# Editing a minibinder against a putative restriction endonuclease domain

Let's begin with the surface our binder covers. It centres on an exposed strand of the target, whose backbone is open to pairing. Beside that strand lies a patch of phenylalanine, leucine and methionine, bordered by a short helix and by loops bearing charged side chains. The surface belongs to a bacterial putative restriction endonuclease domain-containing protein.

Here is the target: MGTQTVQTRRFSRQDYERLVAEGFFHPEERLELVDGELVMMTPQGSRHATAVRLTEDALRAVFGIGFDVRVQLPLALDPDSEPEPDLAVVVGSPRDYRDAHPQTAVLIVEVTDTTRSYDRERKARLYARAGIPEYWIVNLLEGYVEIYRHPAIVSSSDAAYQSRSIASSSDTISPVAAPERSLAVADLLP

And here is our starting minibinder, 66 residues long: MKKYSEREKEEVRELLFEYLRENGNNFGDEDGEIFIITEEDVKEFLKTLKDPRLREIFLYLFPGLR

Computed backbone of the complex, before any changes:
């Protein structure tokens, strides 16, 4: 690119990855890039960490061979977005992504212990726009899982999941990409 | 090789985050803190940074702002 005379309001994924490589951000900081904005979150507590581990175990049991369960690793969803969801299930093996982060997933899971709308609004919109077929929010505060399915582009500048449901602690869930298997919601909760 | 030491980059980082805490918008929920940094926030910070040494370190880190 020549002289930067274009006014931009957005960080690119390339800009973000360069800052990370330079060590500008501290290793303990939770960071992601969403729609060209840098998002930093405070560290999560032991309940969050436990739920992530329980969910990892449950997903590995359900998704067997042919899938990789990734924990708090980047997804390169578009030129301006590189989230680090708590869990993502991708097709393939770890070595398939040696040279580049996954660009999609069959399931994304975020674990939250707050009333924060970020996961329901910004993240759900991002994931729907990226065509991620299934998105879960494991809600530790309320003790249930919010399930988003059927992503759609709803306008030239917007996307949303067309289906949202709640699975309570007494329910099971069959993931879209593993419909013959199920996991108990209670197994994801600390 | 990195052009600036970790201490020099940390110095600029601390000034940026102090600026953002005083002038930025937190996105979010009552129970959690999400701290959002936009390119516009960074451009506005640069206008406040008068020390030429610190400006050059910052522009090395954010070269699109030159």
């Amino acid at each position: 690119m020549g002289t930067q005379t274009v006014q931009t309001r957005r960080f690119s994924r390339q800009d973000y990855e360069r800052l990370v490589a330079e060590g500008f951000f501290h290793p303990e900081e939770r960071l992601e890039l969403v729609d060209g904005e840098l998002v930093m979150m405070t560290p999560q507590g032991s309940r969050h960490a436990t739920a992530v581990r329980l969910t990892e175990d449950a997903l590995r049991a359900v998704f067997g061979i042919g899938f990789d369960v990734r924990v708090q690793l980047p997804l390169a969803l578009d030129p301006d977005s590189e989230p680090e969801p708590d869990l993502a299930v991708v097709v393939g093996s770890p070595r398939d992504y040696r040279d580049a982060h996954p660009q999609t997933a069959v399931l994304i899971v975020e674990v939250t212990d707050t009333t924060r709308s970020y996961d329901r609004e910004r993240k759900a919109r991002l994931y729907a726009r990226a065509g991620i077929p299934e998105y879960w929010i494991v809600n530790l505060l309320e003790g249930y899982v919010e399930i988003y399915r059927h992503p759609a582009i709803v306008s030239s500048s917007d996307a949303a999941y067309q289906s949202r449901s709640i699975a309570s602690s007494s329910d099971t869930i069959s993931p879209v990409a593993a419909p013959e298997r199920s996991l108990a919601v209670a197994d994801l909760l600390p | 090789m990195k052009k600036y030491s970790e201490r020099e980059k940390e110095e600029v980082r601390e000034l940026l985050f102090e600026y953002l805490r005083e002038n930025g918008n937190n996105f979010g929920d009552e129970d959690g803190e999400i701290f959002i940094i936009t390119e516009e926030d960074v451009k506005e910070f640069l206008k406040t940074l008068k020390d030429p040494r610190l400006r050059e370190i910052f522009l090395y880190l954010f070269p699109g702002l030159r």

Every structure and binding outcome you meet here is computed rather than measured.

The binder lays its single strand along the target's L38 and M40, while its first and third helices flank the target's F24. Each trial edits the working design, meaning the best one so far, and is judged against it. Edits always name binder residues.

## F17Q/P63R

F17, in the first helix, rests on the target's M40, and P63, in the tail, lies against the target's R18. The model says F17Q/P63R greatly weakens the interface, and it cannot place the binder reliably. Losing a ring beside methionine could be responsible, as could setting arginine beside arginine. We keep the starting design.

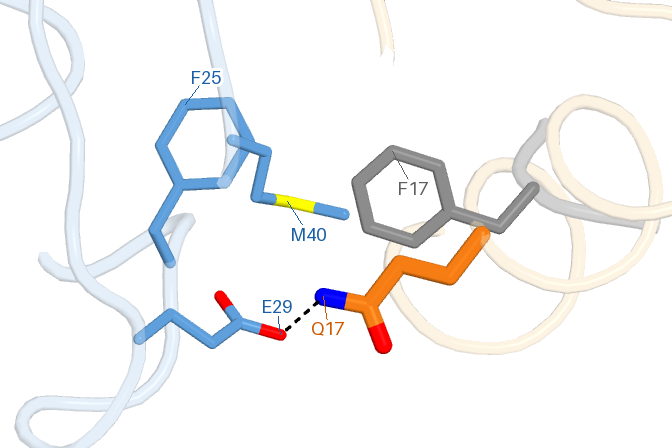
F17Q near the target's F25, E29 and M40, with the old side chain gray, the new one orange and target residues blue. Here and below, any dashes link polar atoms that lie close in one sampled model; a bond that most other predictions lack is treated as absent in the text.

## D31H/I34V

Loop residue D31 grazes the target's T114 and T115. I34, on the strand, contacts the target's V39, M41, R116 and Y118. Swap in D31H/I34V and predicted binding ends up much like the working design's, so neither edit stays. Histidine settles against T114, and valine keeps everything but R116, probably preserving the packing that counts.

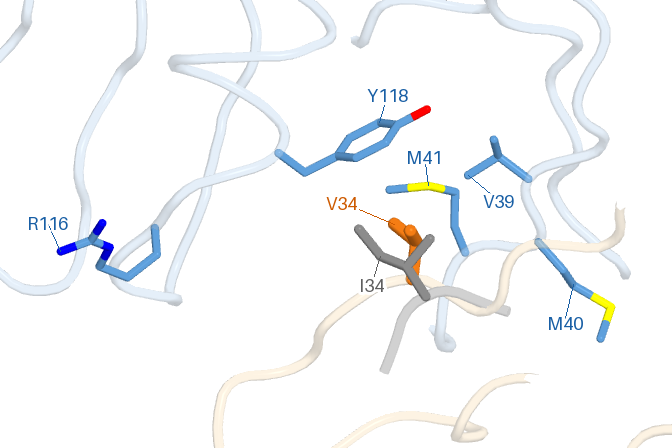
I34V among the target's V39, M40, M41, R116 and Y118.

## R13P/F35Y

R13, in the first helix, lies against the target's F24 and H26, hydrogen-bonds to the F24 backbone and forms a salt bridge with E29. Strand residue F35 pairs with the target's M40 and leans on it. In the R13P/F35Y variant, the predicted interaction is severely weakened, with no dependable binding arrangement. Proline probably disrupts the helix and cannot replace arginine's bonds, though tyrosine's hydroxyl may contribute. We discard both.

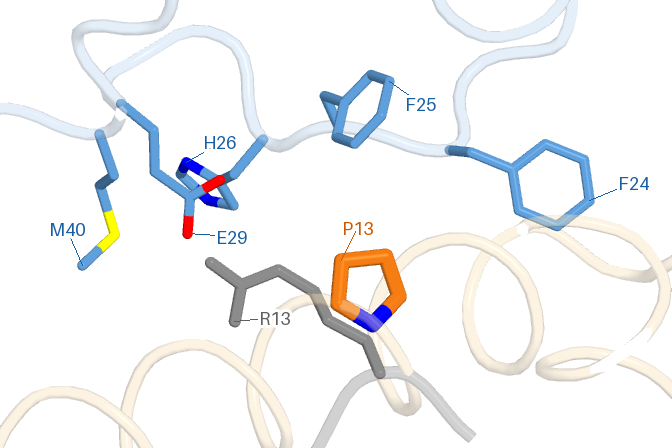
R13P near the target's F24, H26 and E29.

## F27S/D31E

F27, in a loop, has no lasting contact with the target, and D31 only skims the target's T114 and T115. According to the prediction, F27S/D31E makes the binder no better or worse at holding on. Serine stays clear, and glutamate just brushes the target's R116. Both positions look peripheral, and the working design stands.

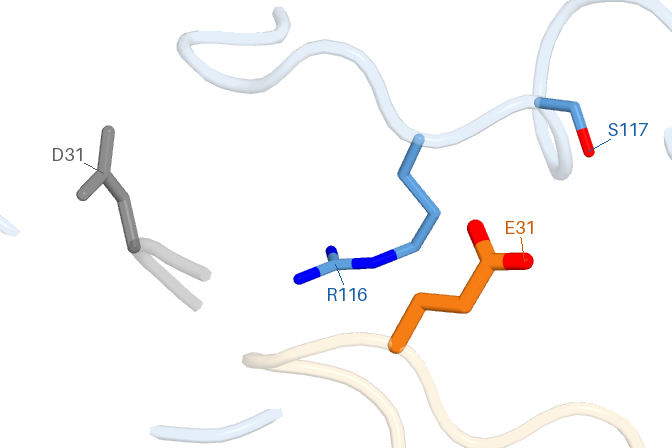
D31E near the target's R116 and S117, with the old binder overlaid on the new pose.

## E10K/I36T

E10, in the first helix, hydrogen-bonds to the target's H26, while strand residue I36 sits against the target's E37. The change is E10K/I36T, and the predicted hold is plainly looser. Lysine loses H26, and threonine still meets E37. The missing hydrogen bond is a likely cause, but threonine also offers less nonpolar surface. We drop both.

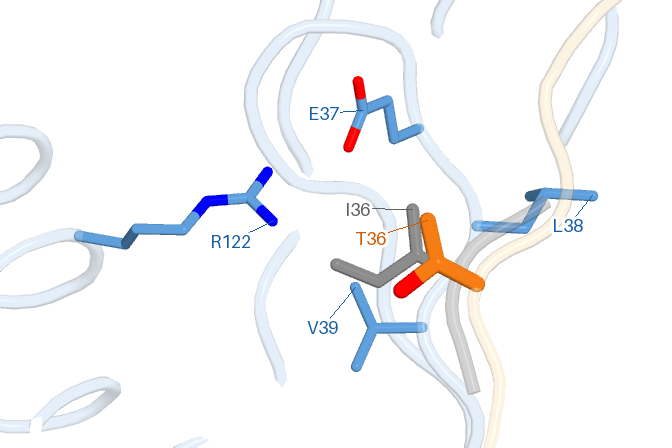
I36T beside the target's E37, L38, V39 and R122.

## I37T

I37 pairs its backbone with the target's L38 and presses on that leucine's side chain. After I37T, the binder shows a large predicted loss in affinity, and its placement becomes uncertain. Here we can blame a single edit. Threonine is branched like isoleucine but smaller and polar, so this spot seems to need hydrophobic bulk. Isoleucine stays.

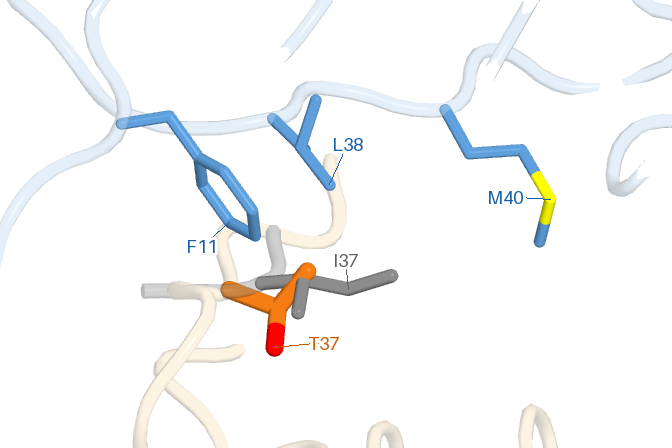
I37T near the target's F11, L38 and M40.

## E33L/V42A

E33, just before the strand, only brushes the target's M40, M41 and T42. V42, in the second helix, contacts the target's F11. The model says E33L/V42A strengthens the interface, and this becomes the working design.

Leucine now rests on the target's V39 and M41, while alanine scarcely reaches F11. Look at the neighbours, too. The binder's I34 leaves the target's R116 and Y118, the backbones of its E30 and G32 bond to the target's T114 and T42, and its F17 reaches the target's F25. Leucine plausibly suits this nonpolar surface better and reseats the loop, but we cannot separate its effect from alanine's.

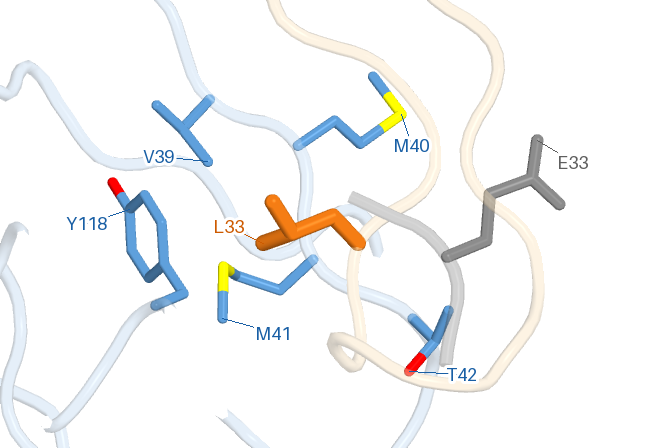
E33L beside the target's V39, M40, M41, T42 and Y118.

## R13F/I34F

R13 still engages the target's F24, H26 and E29. I34 now pairs with the target's M40 and contacts M40, M41 and T42. Swap in R13F/I34F and the binder ends up far weaker in the prediction, with no convincing placement. A ring at 13 cannot form the salt bridge, and a ring at 34 might crowd the strand. We take neither.

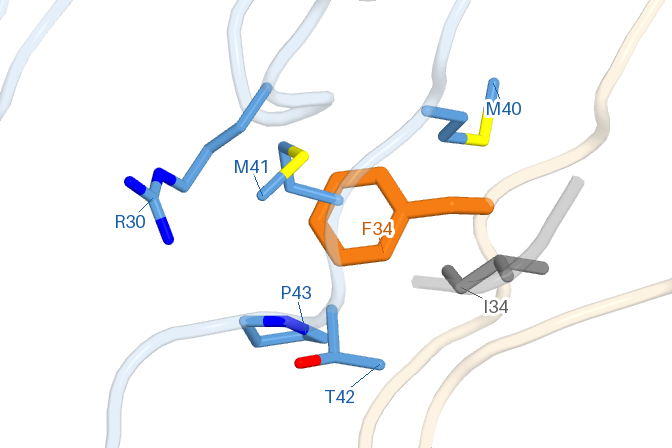
I34F overlaid near the target's M40, M41, T42 and P43.

## I37L/G64M

I37 holds the target's L38 through backbone and side chain, while G64, in the tail, makes no consistent contact. In the I37L/G64M variant, the predicted interaction is strengthened, and we carry both forward. Leucine keeps L38 and, in this model, also reaches the target's F11. Methionine covers the target's F11 and D15. Burying more of that phenylalanine is a plausible explanation, though either edit could supply the gain.

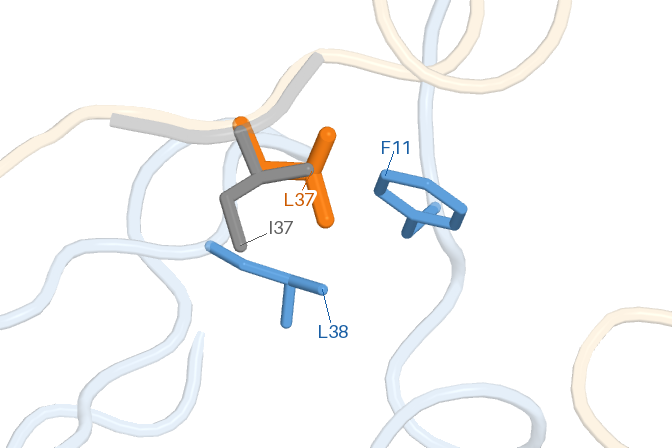
I37L beside the target's F11 and L38.

## F27Y

Loop residue F27 remains out of steady contact with the target. According to the prediction, F27Y leaves the hold about the same, and we pass it over. Tyrosine finds no partner either, which fits the serine result. The binder's K2 loses touch with the target's E22, at no apparent cost.

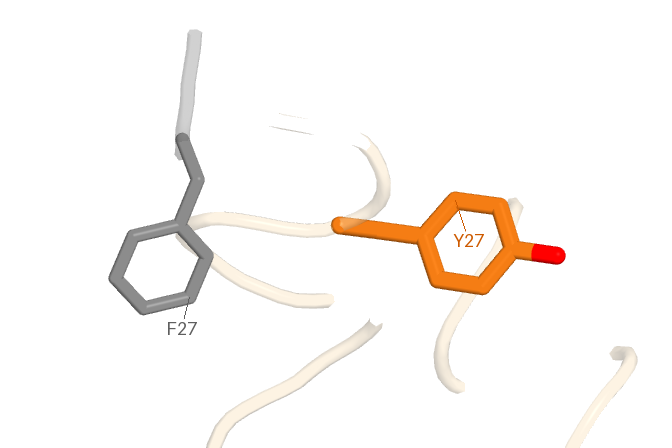
F27Y with the old binder overlaid on the new pose and no target residue close enough to draw.

## I34E

I34 pairs with the target's M40 and lies against M40, M41 and T42. We change it to glutamate, and the predicted hold is neither tighter nor looser. The M40 contacts survive, while M41 and T42 drop away. Elsewhere, the binder's F17 gains the target's F24, and its K2 lets go of the target's A21 and E22. With valine also tolerated earlier, the backbone may matter more than the side chain here. We retain isoleucine.

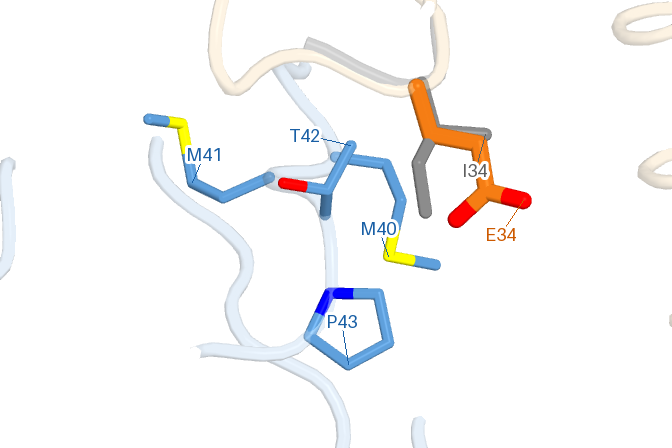
I34E beside the target's M40, M41, T42 and P43.

## E39F

E39, in the second helix, touches the target's R9 and F11 and hydrogen-bonds to the R10 backbone. After E39F, the binder shows a predicted gain in affinity, so the edit joins the working design. The hydrogen bond goes, but the ring lies against R9, R10 and F11, and the binder's R13 gains a bond to the target's H26. You might expect arginines to prefer an acid. Yet their long side chains and flat tips also suit aromatic rings, which may explain this result.

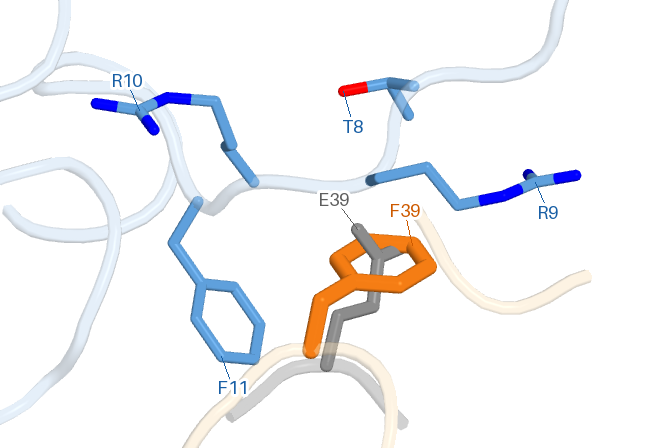
E39F against the target's R9, R10 and F11.

## T38S

T38, between the strand and the second helix, contacts the target's E37. The model says T38S leaves the interface intact. Serine keeps that contact, suggesting threonine's methyl group adds little. The working design is unchanged.

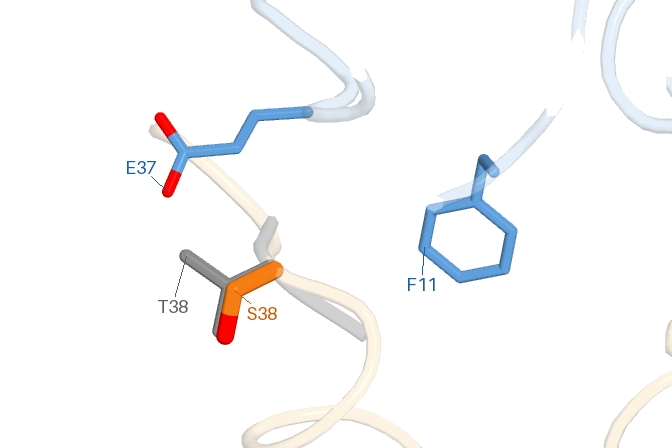
T38S near the target's F11 and E37.

## L37Q/F62Y

L37 pairs with and rests on the target's L38. F62, just beyond the third helix, nestles among the target's F11, L19 and F24. Swap in L37Q/F62Y and we get a much weaker predicted binder that the model cannot seat with confidence. Both edits put polar groups into hydrophobic surroundings. Glutamine echoes the threonine result at 37, so we cannot tell whether tyrosine hurts as well. Both are dropped.

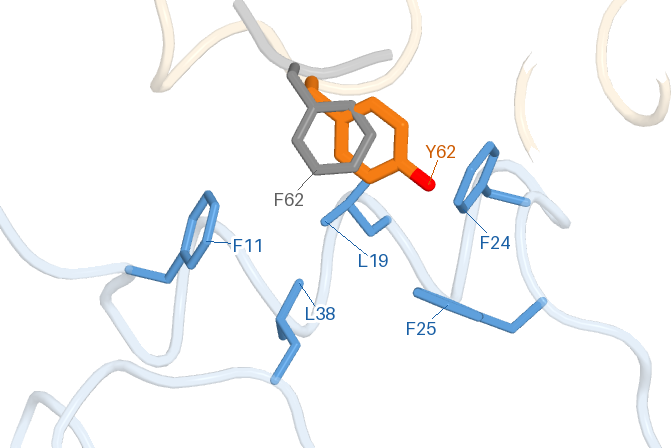
F62Y overlaid among the target's F11, L19, F24, F25 and L38.

## R13K/L37I

R13 contacts the target's F24, bonds to H26 and bridges to E29, while L37 holds the target's L38. In the R13K/L37I variant, the predicted interaction is preserved, and we keep the working design. Lysine gives up H26 but retains F24 and the salt bridge. Isoleucine holds L38 and reaches the target's F25, while the binder's E30 and L33 lose the target's T114 and V39. A long positive side chain seems sufficient at 13, and leucine's earlier partner G64M now looks the likelier source of that gain.

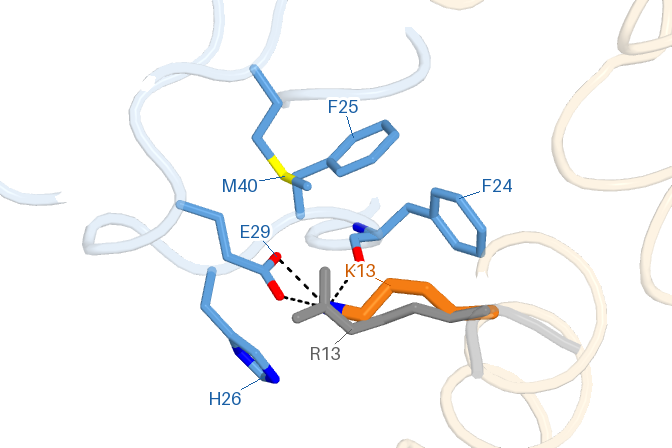
R13K near the target's F24, H26 and E29.

## L54F

L54, in the third helix, has no regular contact with the target. According to the prediction, L54F neither improves nor worsens the hold. The ring also stays off the interface, and the binder's R13 loses its bond to the target's H26 without evident penalty. We keep leucine.

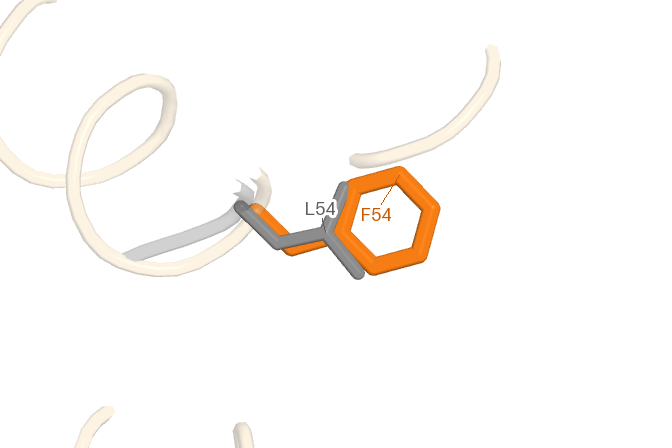
L54F, with no target residue close enough to draw.

## G32N/F39Y

Loop residue G32 bonds through its backbone to the target's T42, and F39 covers the target's R9, R10 and F11. The change is G32N/F39Y, and the predicted hold stays level. Asparagine keeps the T42 bonds and adds contact with the target's R116. Tyrosine keeps R9 and F11 but loses R10. Either ring appears to serve at 39, and we adopt neither edit.

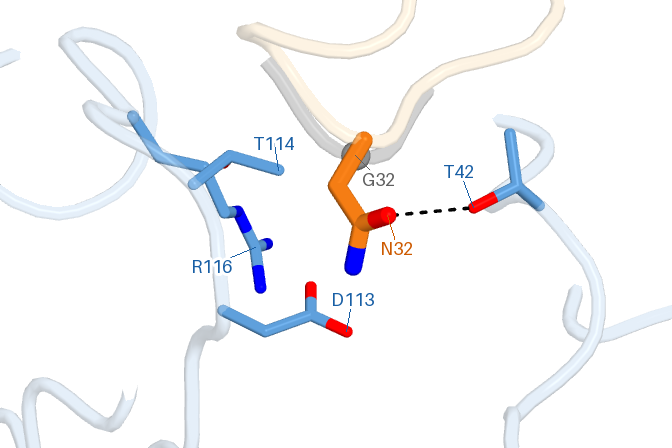
G32N near the target's T42, D113, T114 and R116.

## E6L/M64N

E6, in the first helix, grazes the target's G23, while M64 lies on the target's F11 and D15. After E6L/M64N, predicted affinity is on a par with the working design, which we retain. Leucine only skims the target's E22 and G23. Asparagine gives up F11 but hydrogen-bonds to D15, and the binder's L61 gains the target's L19. These new contacts may offset the lost packing, so position 64 need not be hydrophobic.

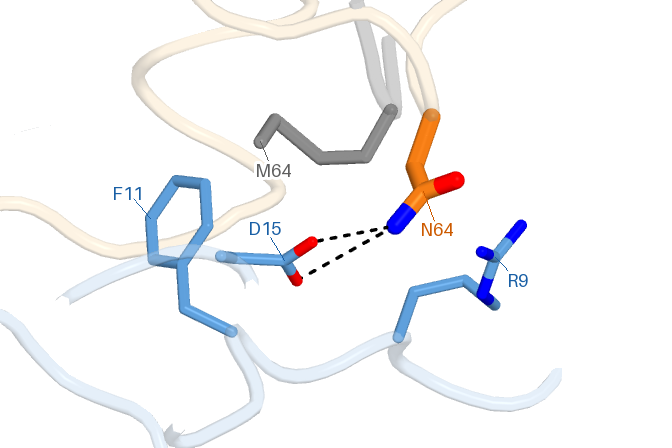
M64N near the target's R9, F11 and D15.

## The resulting complex

The best design overall carries E33L/I37L/E39F/V42A/G64M. It is predicted to bind far better than the start, with a confidently modelled interface.

Its sequence is: MKKYSEREKEEVRELLFEYLRENGNNFGDEDGLIFILTFEDAKEFLKTLKDPRLREIFLYLFPMLR

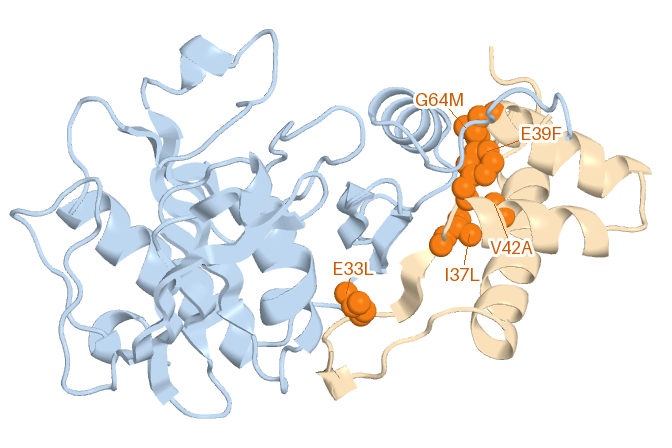
The whole final complex, with the target pale blue, the binder pale orange and side chains that differ from the start as orange spheres.

## What this target wants from a binder

The predictions favor a strand paired with the target's L38 and M40 through binder positions 34, 35 and 37. Give 37 leucine or isoleucine, and avoid polar side chains there. Position 34 accepts valine or glutamate, while leucine at 33 appears to suit the target's V39 and M41.

Around the target's F11, they favor an aromatic ring at binder position 39, the clearest gain from a lone edit, and a side chain at 64 that reaches the target's D15 by packing or hydrogen bonding. Near the target's F24, H26 and E29, they favor arginine or lysine at binder position 13 and glutamate at 10.

Keep the binder's F17, F35, I36, F62 and P63 as a precaution: each was changed only in a pair that lowered predicted binding. The same caution argues against proline or phenylalanine at 13, lysine at 10 and phenylalanine at 34. And expect little from binder positions 6, 27, 31, 38 and 54, where the edits tried leave predicted binding about where it was.